User: The target is a DUF1801 domain-containing protein from Actinomycetes.

Target sequence: MGDVTEYYATLPADVRELFDGMRRRALELVPDAVEGRSYGMPALLYRGKGLLSTMQAKTHLAVYPFSGTVVGQVADRLPGFSLSSGTIRFSVDHPLPAEVVDDLIELRVREIDGA

Starting binder sequence: MAEAVLAIFKAEHAFSDRGFDIIVELKEIAAIPDPERRRRQLAVALDIAEEYLEGNGLDFEAFMERVRRN

Predicted starting complex, target first:
């Protein structure tokens, strides 16, 4: 059982369903990604580097693309969402646009491959 | 700055499994040669450290003040 699968099993059903959709899409885009940990958080890894983590916090949900450059590249398309240098916050009632999630993943892959 | 963050975080949080994992990442960040890339990755690590500290009832701003004094 993978680290992401194990973590998602602890979540409320609505959160788990949303995160499952994001994970499924990430694995479609990046078939080589595997479940693991980055910064001690459950994460999909690509070539040994953090690709994507989704976590439930006390007052919000968060996605971590493990790159401030990637967050910066999509920021203009996320009006109404709370961002930090490495964090994008959302909720079940206000999910991230699917196209932006795709772009986060693809931009991070390019960053990892170009490193 | 990355070395200061690493030093203070290591001194204060080396004793938890997640603290240790964050320390490993901070070491790799401190070794990044390009200052702009290093700064950007440090910001990612600090976001995650903030969540870790606040999730454990600790004050991130107090931690950052100790970093700045180093």
């Amino acid at each position: 059982m993978g680290d992401v699968t194990e973590y998602y099993a602890t979540l409320p059903a609505d959160v788990r369903e949303l995160f499952d959709g994001m994970r499924r899409r990430a694995l479609e885009l990046v078939p080589d990604a595997v479940e693991g940990r980055s910064y001690g958080m459950p994460a999909l890894l690509y070539r040994g580097k953090g690709l994507l983590s989704t976590m439930q916090a006390k007052t919000h949900l968060a996605v971590y693309p493990f790159s401030g450059t990637v967050v910066g590249q999509v920021a203009d398309r996320l009006p109404g969402f709370s961002l930090s240098s490495g964090t994008i916050r959302f909720s079940v009632d206000h999910p991230l646009p699917a196209e932006v999630v795709d772009d986060l993943i693809e931009l991070r892959v390019r960053e990892i491959d170009g490193a | 700055m990355a070395e200061a963050v690493l030093a203070i975080f290591k001194a204060e949080h080396a004793f938890s499994d997640r603290g240790f994992d964050i320390i490993v990442e901070l070491k790799e960040i401190a070794a990044i040669p390009d200052p702009e890339r290093r700064r950007r990755q440090l910001a990612v690590a600090l976001d995650i450290a903030e969540e870790y500290l606040e999730g454990n009832g600790l004050d991130f701003e107090a931690f950052m003040e100790r970093v700045r004094r180093n």

All structures and outcomes here are predicted rather than measured, so real binding may differ.

In round 1, is the Asn70Gln variant predicted to enhance binding to the target?

Reply: No, predicted binding is essentially unaltered. Position 70 is in the loop at the binder's tail, and neither amide side chain keeps a steady contact with the target. The starting design remains the reference, the best design so far.

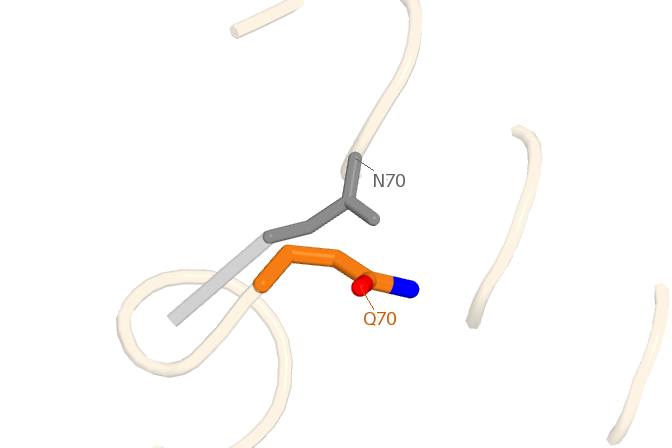
Asn70Gln, with the old side chain gray and the new one orange; target residues, otherwise blue, are too distant to appear. Each close-up shows one of several predicted models, with close polar atoms joined by dashes; the text counts only contacts that most of the models share.

User: In round 2, does Asp47Ser leave the modelled affinity intact?

Reply: No, modelled affinity actually increases. In the binder's third helix, Asp47 hydrogen-bonds to the target backbone at Ser85, Gly86 and Thr87, and to the Thr87 side chain. Serine trades the Ser85 bond for one to target Ser84, keeps the others and rests against Gly86. Binder Glu51 also gains a hydrogen bond to target His60 and packing against Tyr64 and Thr87. A small, neutral hydroxyl probably fits this loop better than a carboxylate. Asp47Ser joins the reference.

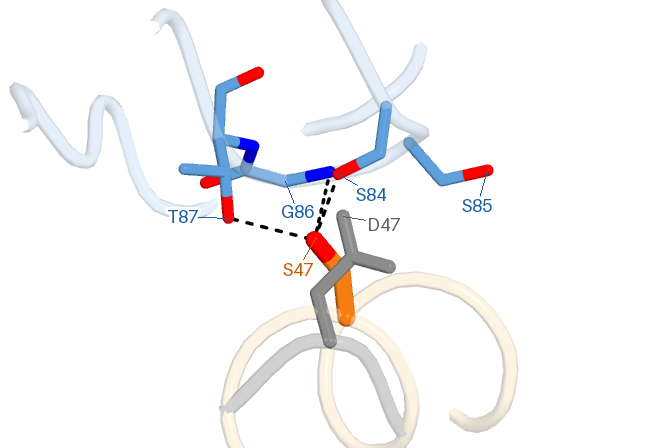
Asp47Ser beside target Ser84, Ser85, Gly86 and Thr87.

User: What's the predicted binding outcome of Asp21Gly in round 3?

Reply: A large predicted improvement. Asp21, in the binder's second helix, lies against target Gly40, whereas glycine only grazes Tyr39 and Gly40. Meanwhile, binder Ile22 recovers the packing against target Tyr39 that it has in the starting design. Glycine usually destabilizes a helix, but removing a charged group so near the target loop may outweigh that cost. This variant becomes the reference.

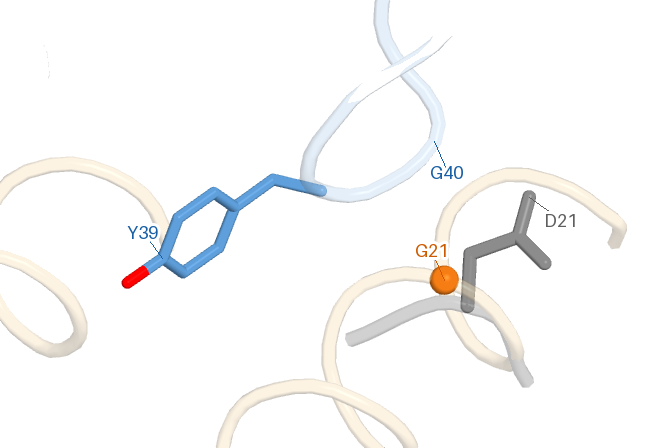
Asp21Gly with target Tyr39 and Gly40.

User: Is round 4's Glu51Asp variant expected to enhance binding?

Reply: No, it is expected to reduce binding. From the binder's third helix, Glu51 forms a salt bridge with target Arg89, hydrogen-bonds to His60 and lies against Tyr64 and Thr87. Aspartate keeps the salt bridge and the Tyr64 packing, and even adds a hydrogen bond to Tyr64, but loses His60 and Thr87. The charge is the same, so the shorter reach is the likely problem. The reference keeps Glu51.

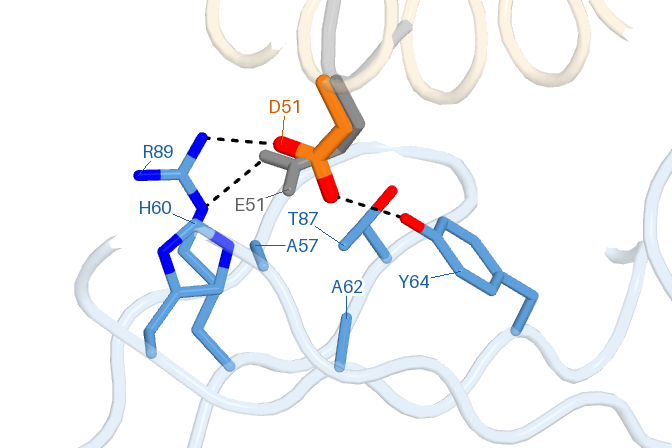
Glu51Asp among target His60, Tyr64, Thr87 and Arg89.

User: Does Arg18Ser, in round 5, leave the computed affinity intact?

Reply: No, computed affinity drops. Arg18 extends from the binder's second helix to hydrogen-bond with the backbone of target Tyr39 while lying along Gly40 and Met41. Serine merely brushes Tyr39, and seems too short to supply either the bond or the packing. Arg18 stays.

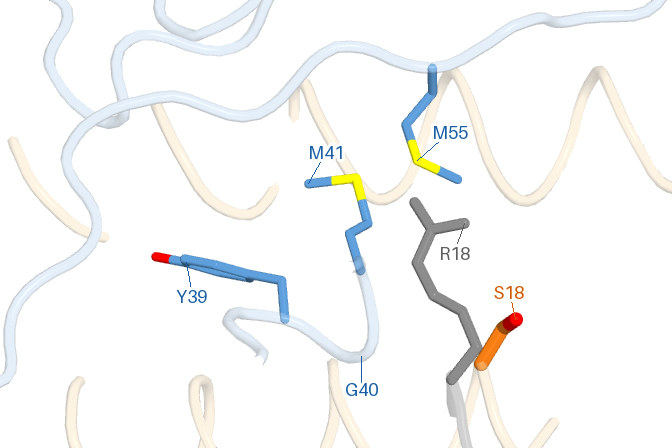
Arg18Ser near target Tyr39, Gly40, Met41 and Met55.

User: What's the modelled outcome of Ser47Gln in round 6?

Reply: A large reduction in modelled binding. Binder Ser47 hydrogen-bonds with target Ser84, Gly86 and Thr87. Glutamine loses all of those bonds and only leans on Ser85. Although it is also polar, its longer side chain probably cannot place the amide where the hydroxyl sits. The reference retains serine.

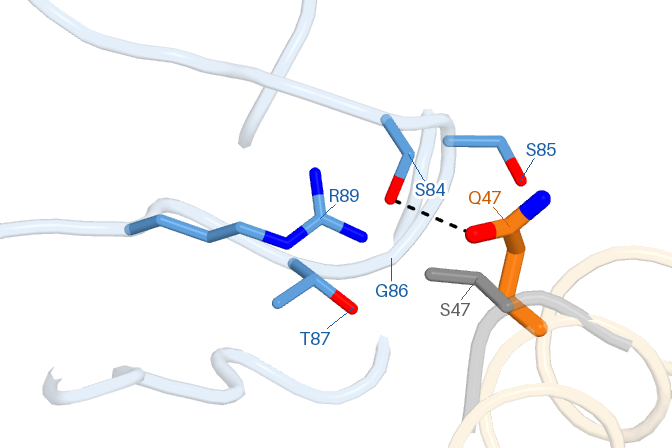
Ser47Gln with target Ser84 through Thr87, and Arg89.

User: In round 7, does the Ala49Ile variant enhance predicted binding?

Reply: Yes, it enhances predicted binding. Neither residue at this position in the binder's third helix makes a lasting target contact, so the contacts don't explain the gain. A larger hydrophobic side chain might steady the binder's own fold, but that is conjecture. Ala49Ile is carried into the reference.

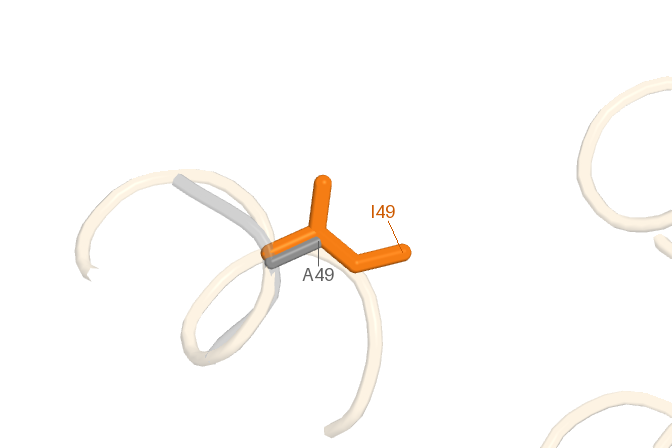
Ala49Ile, with no target residue near enough to draw.

User: Does round 8's Arg18Leu leave the expected affinity intact?

Reply: No, affinity is expected to drop. Leucine preserves the packing that binder Arg18 makes against target Gly40 and Met41, but its hydrocarbon side chain cannot hydrogen-bond to the Tyr39 backbone. This suggests that packing alone is not enough here and that arginine's polar tip matters. The reference is unchanged.

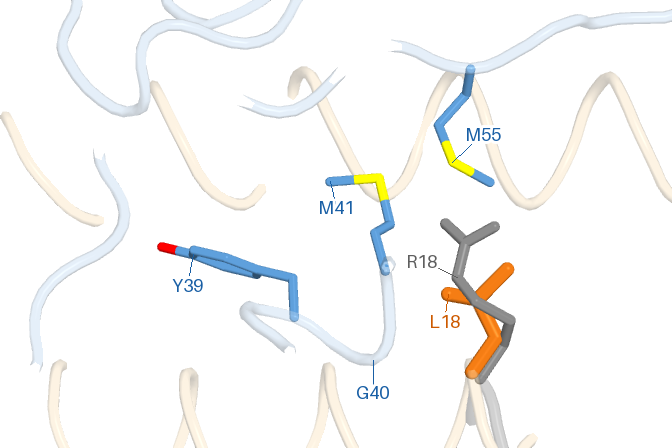
Arg18Leu beside target Tyr39, Gly40, Met41 and Met55.

User: What's the computed outcome of Ile22Thr+Ala45Lys+Ser47Ala in round 9?

Reply: A large reduction in computed binding. The variant cannot be placed reliably on the target, so its contacts are unknown. In the reference, binder Ile22 and Ala45 both rest against target Tyr39, where a polar threonine and a long, charged lysine may fit poorly. Alanine at binder position 47 also lacks the hydroxyl that bonds to the target. No single substitution can be blamed, and none is kept.

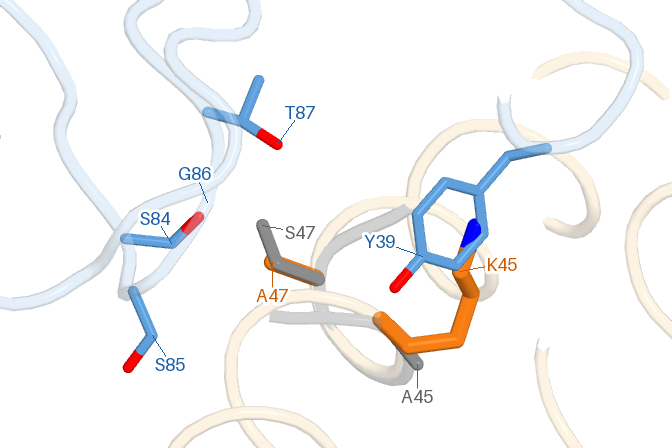
Ser47Ala and Ala45Lys, overlaid on the reference pose, with target Tyr39 and Ser84 through Thr87.

User: Is the Arg18Val variant of round 10 predicted to enhance binding?

Reply: No, it reduces predicted binding. Short, branched valine only skims target Tyr39 and Gly40, giving up arginine's backbone hydrogen bond and its packing against Gly40 and Met41. Serine, leucine and valine all lose that bond, which points to a need for a long hydrogen-bond donor. The reference holds on to Arg18.

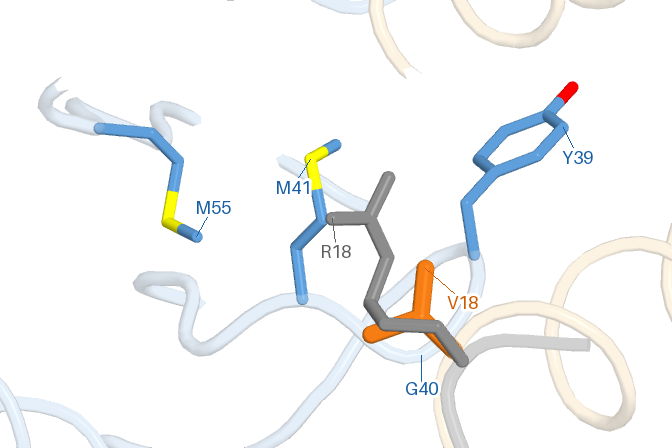
Arg18Val with target Tyr39, Gly40, Met41 and Met55.

User: In round 11, does Phe20Arg+Glu28Lys+Gly57Asp leave the modelled affinity intact?

Reply: No, modelled affinity actually rises. Binder positions 20 and 28, in the second helix, have no persistent target contact before or after. Gly57, in a binder loop, has none either, but aspartate there forms a salt bridge with target Lys58. That charge pair is a plausible contributor, though no variant separates it from the other two substitutions. All three enter the reference.

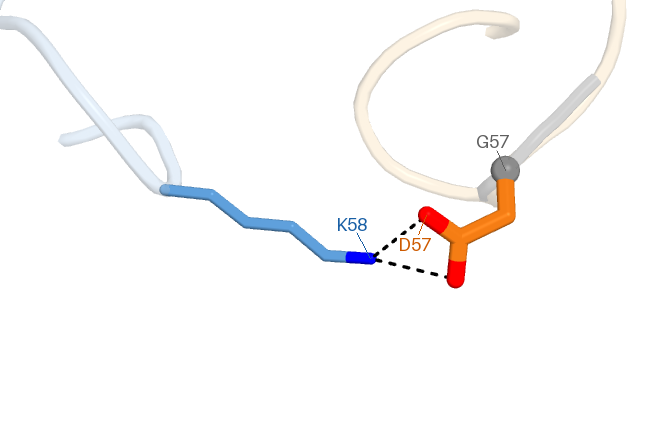
Gly57Asp next to target Lys58.

User: What's the predicted outcome in round 12, with Glu51Asp made on this reference?

Reply: A reduction in predicted binding, as before. Aspartate keeps the salt bridge to target Arg89 and hydrogen-bonds to Tyr64, but gives up the His60 bond and the packing against Tyr64 and Thr87. Elsewhere, binder Ser47 loses its bonds to target Ser84 and the Thr87 backbone, and the backbone of binder Gly55 loses its bond to target Lys58. The shorter side chain may shift how the helix sits. Glu51 remains.

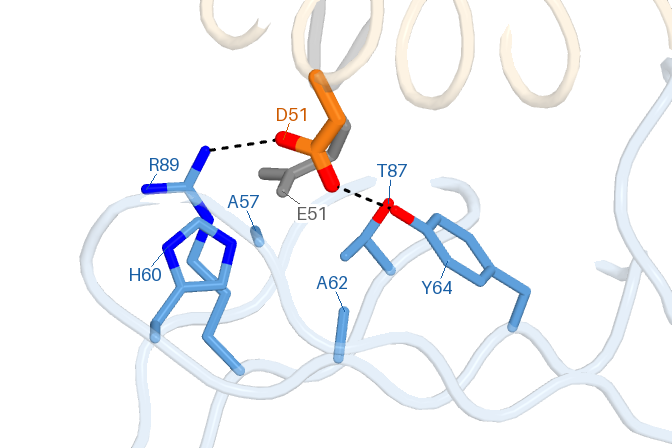
Glu51Asp near target His60, Tyr64, Thr87 and Arg89.

User: Does round 13's Ile22Asp+Glu25Phe+Val44Thr variant enhance computed binding?

Reply: No, it sharply reduces computed binding. No dependable bound arrangement emerges, so only the old contacts offer clues. Binder Ile22 and Glu25 lie against target Tyr39, and binder Val44 against target Phe66 and Ser67. Making positions 22 and 44 polar could spoil the packing on those aromatic residues, and phenylalanine could crowd Tyr39. Their separate effects are unknown, and the reference stands.

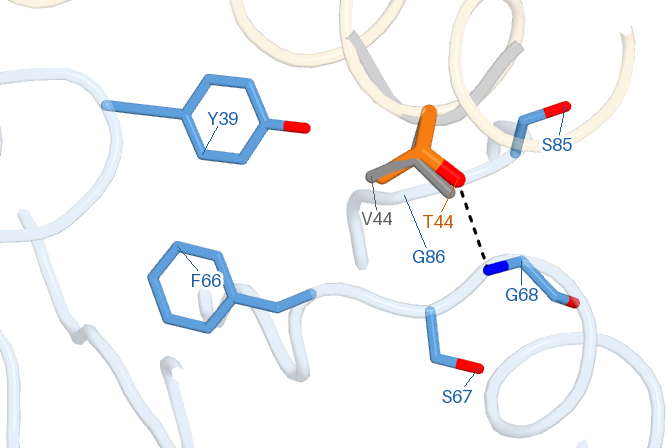
Val44Thr with nearby target residues, including Tyr39, Phe66 and Ser67.

User: In round 14, does Ala43Ser leave the predicted affinity intact?

Reply: Yes, predicted affinity is intact. Ala43, in the binder's third helix, hardly reaches target Ser85, while serine hydrogen-bonds to it. The new bond may only replace bonds to water, which would leave little net gain. The reference keeps alanine.

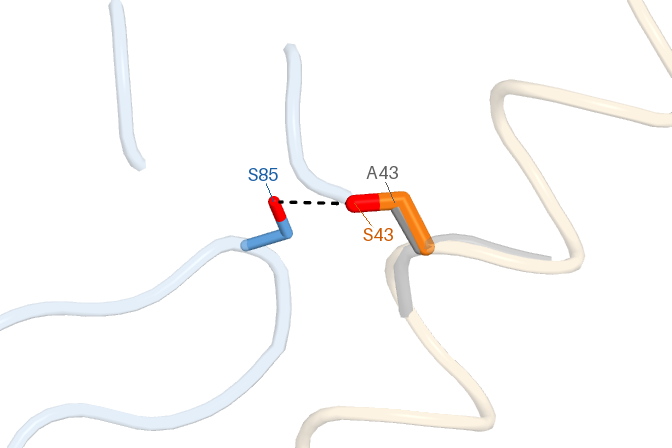
Ala43Ser beside target Ser85.

User: What's the expected binding outcome of Glu54Asp in round 15?

Reply: No meaningful shift is expected. Glu54, in the binder's third helix, forms a salt bridge with target Arg89. The shorter aspartate loses it and makes only glancing contact with Lys58 and His60. The bridge seems dispensable, perhaps because binder Glu51 also pairs with target Arg89. The substitution is not carried forward.

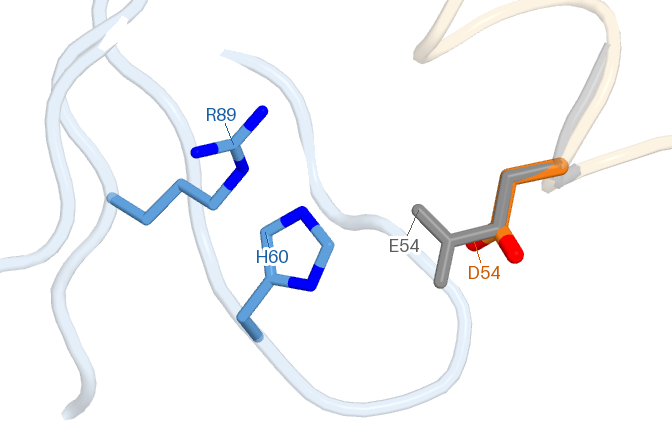
Glu54Asp with target His60 and Arg89.

User: In round 16, does the Arg40Ala variant enhance modelled binding?

Reply: No, modelled binding is about the same. Arg40, in the binder's third helix, hydrogen-bonds to target Thr69 in the starting design but only grazes it in the reference. Alanine has no steady contact, so there is apparently little to lose. The reference stays as it is.

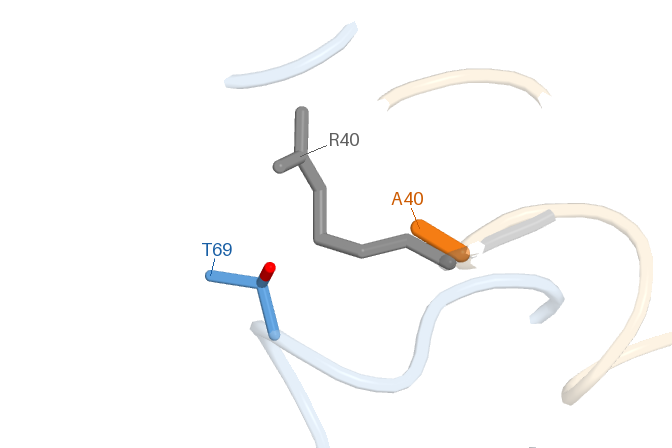
Arg40Ala near target Thr69.

User: Which design ranks best overall, and what does this target want from a binder?

Reply: The best is the round 11 reference, which carries Phe20Arg+Asp21Gly+Glu28Lys+Asp47Ser+Ala49Ile+Gly57Asp. It is predicted to bind far better than the start, and its interface is modelled with confidence.

Its sequence: MAEAVLAIFKAEHAFSDRGRGIIVELKKIAAIPDPERRRRQLAVALSIIEEYLEGNDLDFEAFMERVRRN

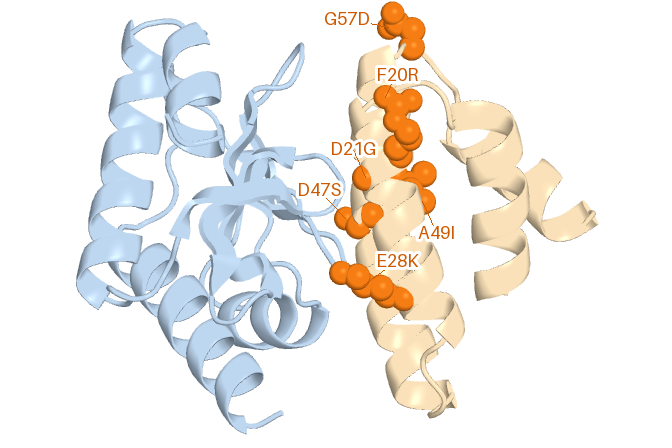
The whole complex, with the target pale blue, the binder pale orange and side chains that differ from the start as orange spheres.

On the binder's second helix, the predictions favor arginine at 18 to reach the backbone of target Tyr39, and glycine over aspartate at 21, beside target Gly40. Nonpolar binder Ile22, Val44, Ala45 and Ile48, along with Glu25, cover the target patch formed by Tyr39, Met41, Tyr64 and Phe66, though none of these binder positions is varied alone.

On the third helix, they favor a small hydroxyl side chain at 47 to bond with target Ser84, Gly86 and Thr87, and glutamate at 51, long enough to engage both target His60 and Arg89. Isoleucine at binder position 49 helps without a steady target contact, and an acid at 57 may help by pairing with target Lys58. Binder positions 40, 43, 54 and 70 tolerate the substitutions tried.

The predictions argue against serine, leucine or valine at binder position 18, aspartate or glutamine at 47, and a shorter acid at 51. On the less direct evidence of combined substitutions, they also disfavor polar or charged replacements for the nonpolar residues facing the target's aromatic patch.